Side-chain substitutions in a minibinder against a Nocardia carboxymethylenebutenolidase

The surface that the binder covered on this Nocardia carboxymethylenebutenolidase consisted of a helical stretch, bearing prolines, phenylalanines and arginines, and several neighbouring loops rich in polar residues. The binder was a helical protein of 63 residues. All structures, gains, losses and ties described here were computed, not measured.

Target sequence: MTATHGMSVDVRTPDGVADAYLTSPADGAAHPGVLVIQDGFGLRPSLRALADRIAAHGYTVLLPNAYYRHGRAPVIELPDFIDPARRPEIFQQVFPMIRDLTPERWRSDAGAYLDRLATSPKVTAGKAGVTGYCMGARLAVLTVAMFPDRVAAAAGFHGGPLVTDTADSPHRSVGNITGELYFAHAGEDDHMTAEHIGAFDKALADAGVRHRTEVYAGAHHGFTQADTSAYDPEAAERHYDELLALFDRNLRR

Starting binder sequence: MSKESAIEELKRRVKKYKEIRESNKEISDQKHSDFIQNLFSYYLYRIPDKDFDEMLELNKSLI

The binder's second helix ran along the target from Pro84 to Arg99 and also reached the loops bearing Pro161, Asp165 and His191. Its third helix lay against target Gln92, Pro96 and Arg99. Each round altered the incumbent, the best design so far, and was judged against it. Substitutions always refer to the binder.

In the first round, Ser41Phe/Tyr45Glu came out far behind in the prediction. In the second helix, Ser41 had only grazed target Phe95, Pro161 and His191, while Tyr45 had rested on Arg138 and Pro161. The variant could not be placed reliably on the target. Crowding at 41 or loss of the ring at 45 could each have been responsible.

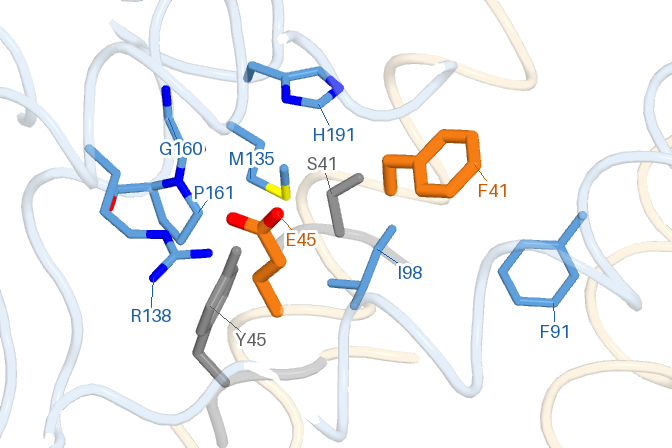
Ser41Phe/Tyr45Glu near target Arg138, Pro161 and His191, with old side chains gray, new ones orange and target residues blue. Each close-up shows one of several predicted models, with close polar atoms joined by dashes; the discussion ignores those that don't recur across predictions.

Asn38Gln came out level with the incumbent. The longer amide still lay against target Asp190 and His191 but lost the hydrogen bond to His191, suggesting that this bond contributed little.

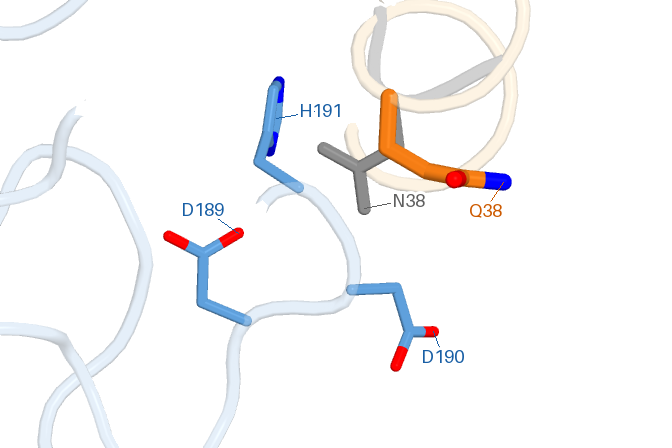
Asn38Gln beside target Asp190 and His191.

His32Tyr/Tyr45Phe fell behind in the prediction. His32 had brushed target Pro88, whereas Tyr32 found no lasting partner. Phe45 kept Arg138 and Pro161 and added Ile98. Elsewhere, binder Tyr42 left target Thr164, and binder Ser33 lost its hydrogen bond to Arg87. The cost could not be assigned to either substitution alone.

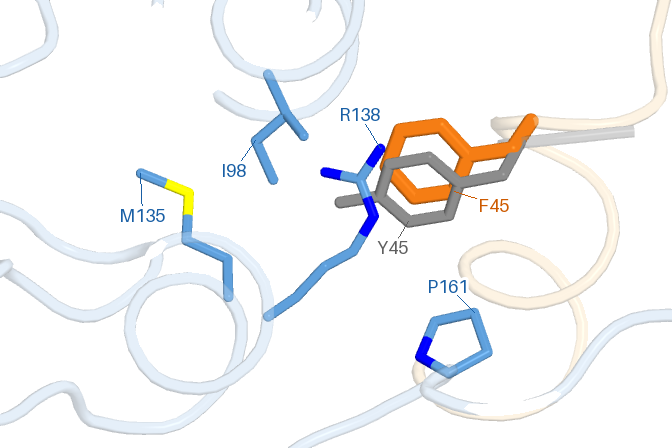
Tyr45Phe among target Ile98, Arg138 and Pro161.

Asp29Asn made no appreciable difference to the prediction. At this position in the second helix, the amide removed a negative charge close to target Asp83 and kept contact with Ala85, but lost Pro84. Either the repulsion was minor or the two effects cancelled.

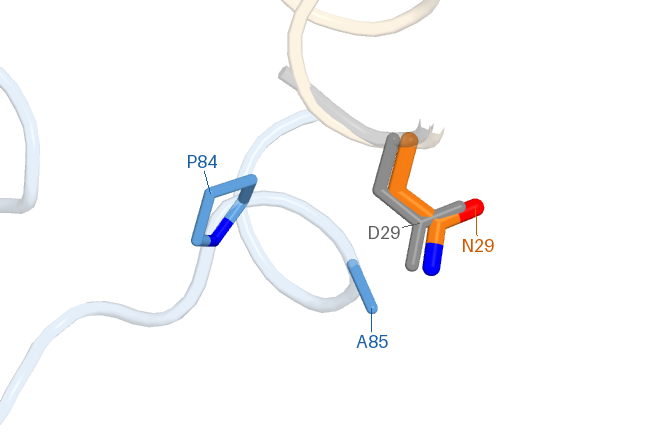
Asp29Asn next to target Pro84 and Ala85.

Asp29Met/Lys60Phe came out well behind the incumbent. Like asparagine, Met29 retained only target Ala85. In the third helix, Lys60 had scarcely reached Gln92, whereas Phe60 leaned on it and formed a backbone hydrogen bond. Binder Tyr42 again lost Thr164, but other contacts were gained, and the size of the setback remained unexplained.

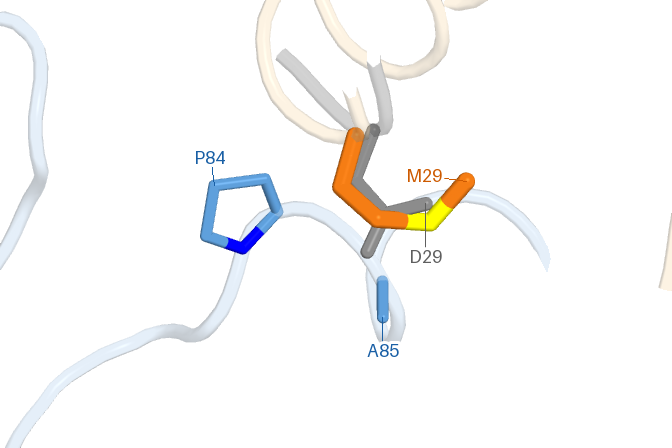
Asp29Met next to target Pro84 and Ala85.

With Tyr45Ser/Ile63Glu, the design dropped far behind, and no dependable binding arrangement was predicted. Serine removed the ring that had covered target Arg138 and Pro161. Glutamate replaced the terminal isoleucine that had lain on Pro88, Glu89 and Gln92, potentially bringing like charges together. Both collapses of the modelled complex had involved removing the ring at 45, though never in isolation.

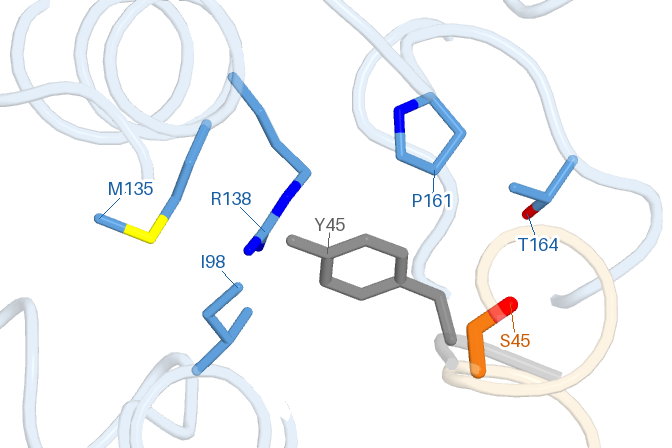
Tyr45Ser near target Arg138, Pro161 and Thr164.

Gln37Glu finished even with the incumbent. From the middle of the second helix, Gln37 had hydrogen-bonded to target Arg87 and touched Phe91 and His191. Glutamate turned the hydrogen bond into a salt bridge and kept Phe91, but lost His191. The cost of shedding water from a charged group may have offset the new attraction.

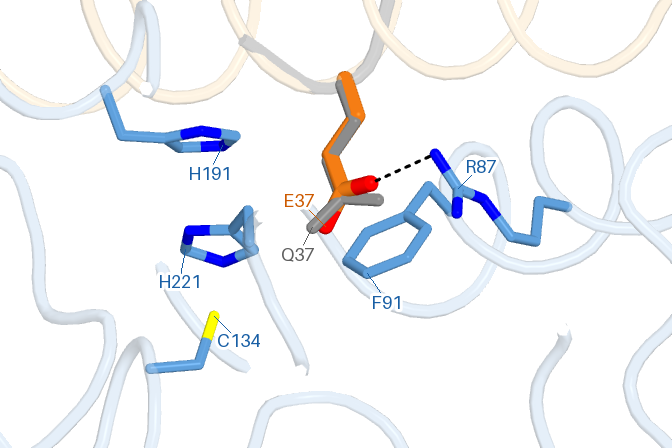
Gln37Glu among target Arg87, Phe91 and His191.

Gln37His likewise came out level. The imidazole sat against target Phe91 and His221, giving up both Arg87 and His191. A bond from this position to Arg87 therefore seemed dispensable.

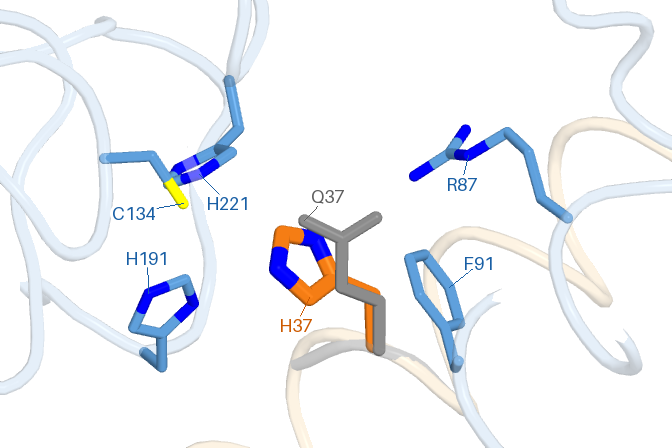
Gln37His with target Arg87, Phe91, His191 and His221.

Ser33Ala came out ahead in the prediction and became the incumbent. In the second helix, serine had hydrogen-bonded to target Arg87 while resting on it and Pro88. Alanine gave up the bond, stayed against both residues and also touched Pro84. A methyl group probably suited these nonpolar proline rings better than a hydroxyl, and alanine's preference for helices may also have helped.

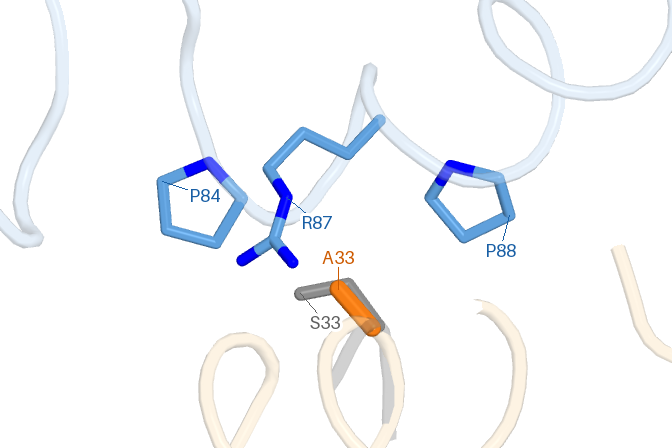
Ser33Ala against target Pro84, Arg87 and Pro88.

On the new Ala33 background, Asp34Ser/Ile47Gln came out behind. Asp34 had formed a salt bridge with target Arg87, which serine could hardly reach. Gln47, in the loop after the second helix, preserved isoleucine's backbone hydrogen bond to Arg99. The broken salt bridge was the likelier cause, although it was not tested separately.

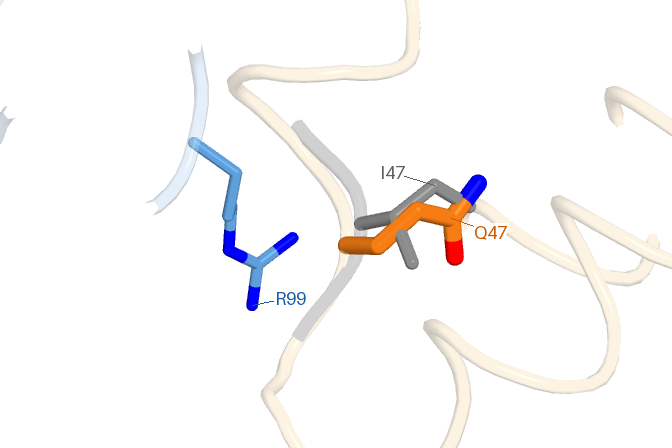
Ile47Gln beside target Arg99.

Ala33Phe/Tyr42Ile left the design far behind in the prediction. Phe33 touched only target Pro84, losing Arg87 and Pro88, while Ile42 met Asp190 and His191 in place of tyrosine's Thr164. Binder Asp29 came away from Pro84 and Ala85, and the third helix gained contact with Phe95. This pattern suggested that the binder had tilted, perhaps because a ring did not fit at 33.

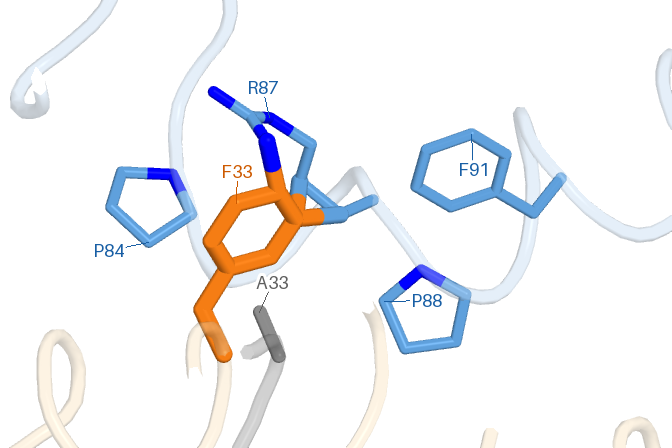
Ala33Phe near target Pro84, Arg87, Pro88 and Phe91.

Leu44Phe also trailed the incumbent. Late in the second helix, the ring kept leucine's contacts with target Phe95, Ile98 and Arg99, including the backbone hydrogen bond. The third helix gained contact with Phe95, but binder residues 33, 38 and 42 lost Arg87, His191 and Thr164, respectively. The extra bulk apparently disturbed the seating of the second helix.

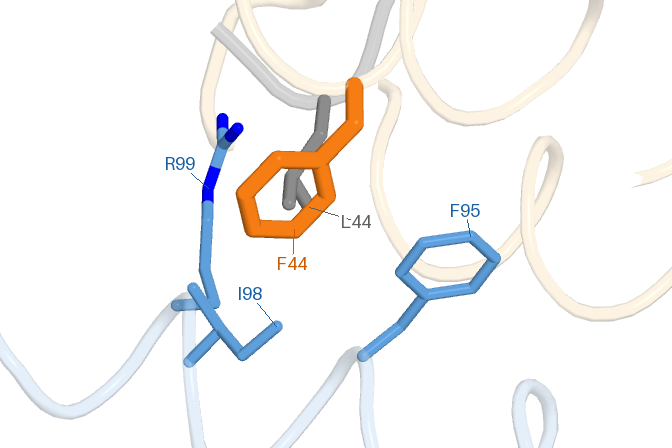
Leu44Phe against target Phe95, Ile98 and Arg99.

Gln37Tyr came out behind in the prediction. Tyrosine kept target Phe91 and His191 and reached Phe95, Cys134 and His221, but lost the hydrogen bond to Arg87. Histidine had lost that bond without penalty, so crowding or burial of the phenolic hydroxyl seemed a better explanation.

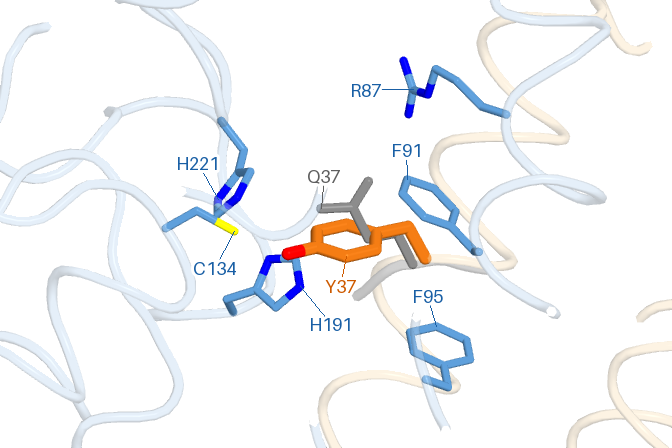
Gln37Tyr among target Phe91, Phe95, Cys134, His191 and His221.

Asn38Ala/Met55Phe moved ahead in the prediction, and both substitutions were carried forward. Ala38 remained against target Asp190 and His191 without the hydrogen bond, which had already appeared expendable. In the third helix, Met55 had lacked a consistent target contact, whereas Phe55 settled against Phe95. Aromatic packing and a more stable second helix were both plausible contributions, and the round did not separate them.

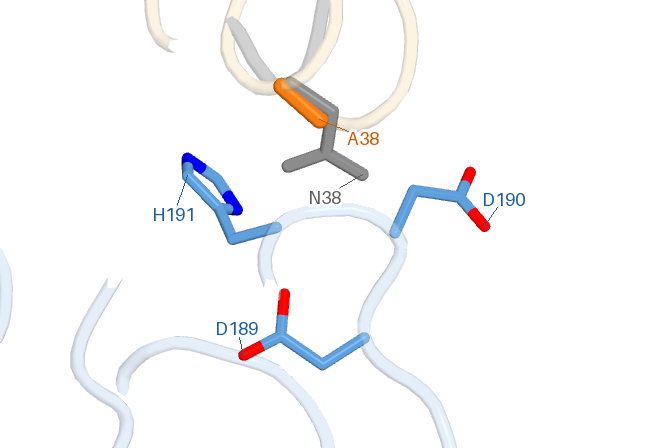
Asn38Ala beside target Asp190 and His191.

Against this new incumbent, Gln37Glu/Pro48Lys came out far behind. Glu37 again formed a salt bridge with target Arg87, kept Phe91 and lost His191. The loop residue Pro48 had lightly touched Arg99, but lysine made no stable contact. Binder Leu44 also lost Phe95, and Asn59 lost its hydrogen bond to Gln92. Since Glu37 had earlier been tolerated, suspicion fell on a loosened loop or a positive charge near Arg99.

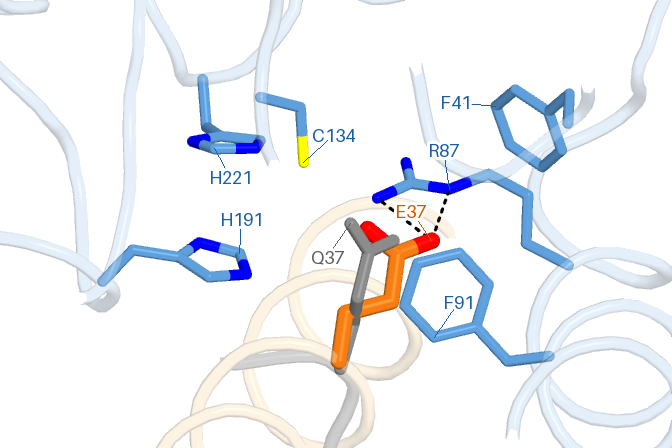
Gln37Glu with target Arg87, Phe91, His191 and His221.

Gln37Glu alone, on the same incumbent, came out level. It once more gained the salt bridge to target Arg87 at the expense of the His191 contact. This implicated Pro48Lys, by itself or in combination, in the preceding loss.

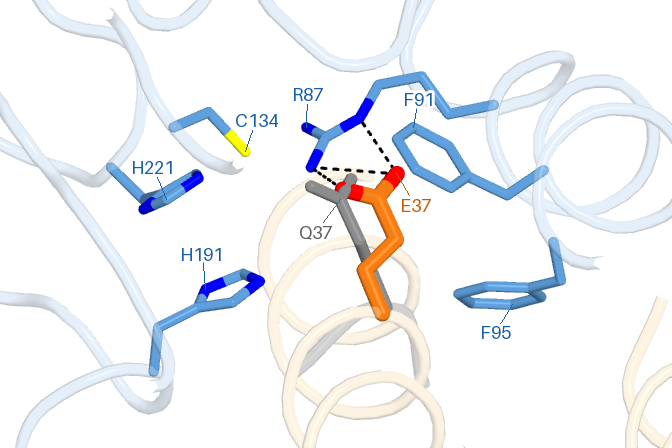
Gln37Glu near target Arg87, Phe91, Phe95 and His191.

Phe40Met was neither ahead nor behind in the prediction. Both side chains rested on target Phe95 from the second helix, suggesting that a flexible hydrophobic group could stand in for the ring.

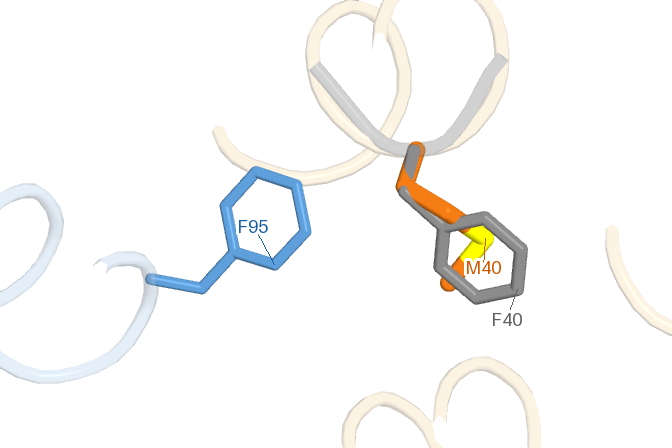
Phe40Met against target Phe95.

Gln37Glu/Ser41Thr drew level with the incumbent and was not adopted. Glu37 made its usual salt bridge with target Arg87 and released His191. Thr41 pressed against His191, which serine had only skimmed, so there appeared to be room for a methyl group but no evident benefit.

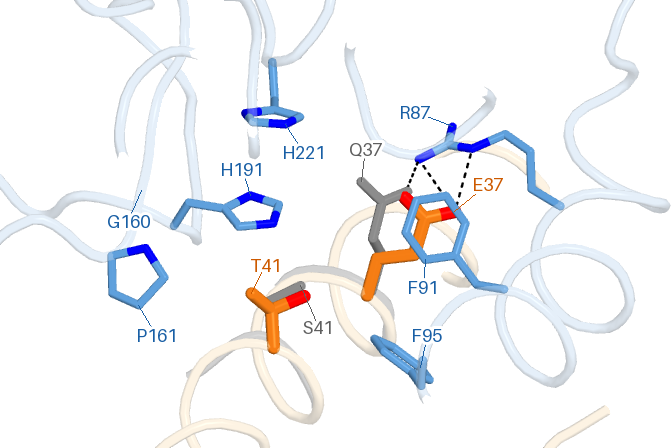
Gln37Glu/Ser41Thr near target Arg87, Phe91, Pro161 and His191.

The best design overall was thus Ser33Ala/Asn38Ala/Met55Phe, which came out ahead of the starting binder and had a confidently predicted interface.

Final binder sequence: MSKESAIEELKRRVKKYKEIRESNKEISDQKHADFIQALFSYYLYRIPDKDFDEFLELNKSLI

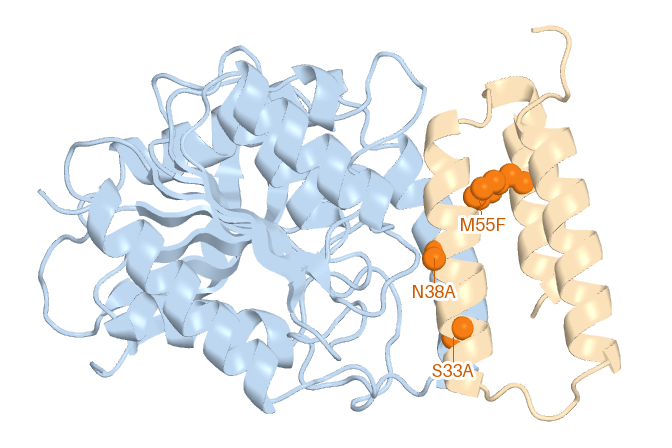
The final complex, with the target pale blue, the binder pale orange and the side chains that differ from the start as orange spheres.

Taken together, the predictions favored close nonpolar packing along the target's helical stretch. Binder position 33, facing target Arg87 and Pro88, did best with alanine. Around target Phe95, the favored set was leucine at binder position 44, phenylalanine or methionine at 40, and phenylalanine at 55, which had arrived together with alanine at 38. The best design also kept Tyr45 on target Arg138 and Pro161, Tyr42 on Thr164, Ile63 near Pro88 and Pro48 in the connecting loop, although evidence for these came only from paired substitutions. Salt bridges joined binder Asp34, Arg46 and Asp49 to target Arg87, Asp165 and Arg99, respectively, but only the first was probed.

Position 37 accepted glutamine, glutamate or histidine, and a further salt bridge there brought no predicted gain. The predictions argued against tyrosine at 37 and phenylalanine at 44 and, less directly, against bulk at 33 or 41, loss of the ring at 45, loss of the acid at 34 and lysine at 48. Side chains that fitted without unseating the second helix were favored over those that merely touched more of the target.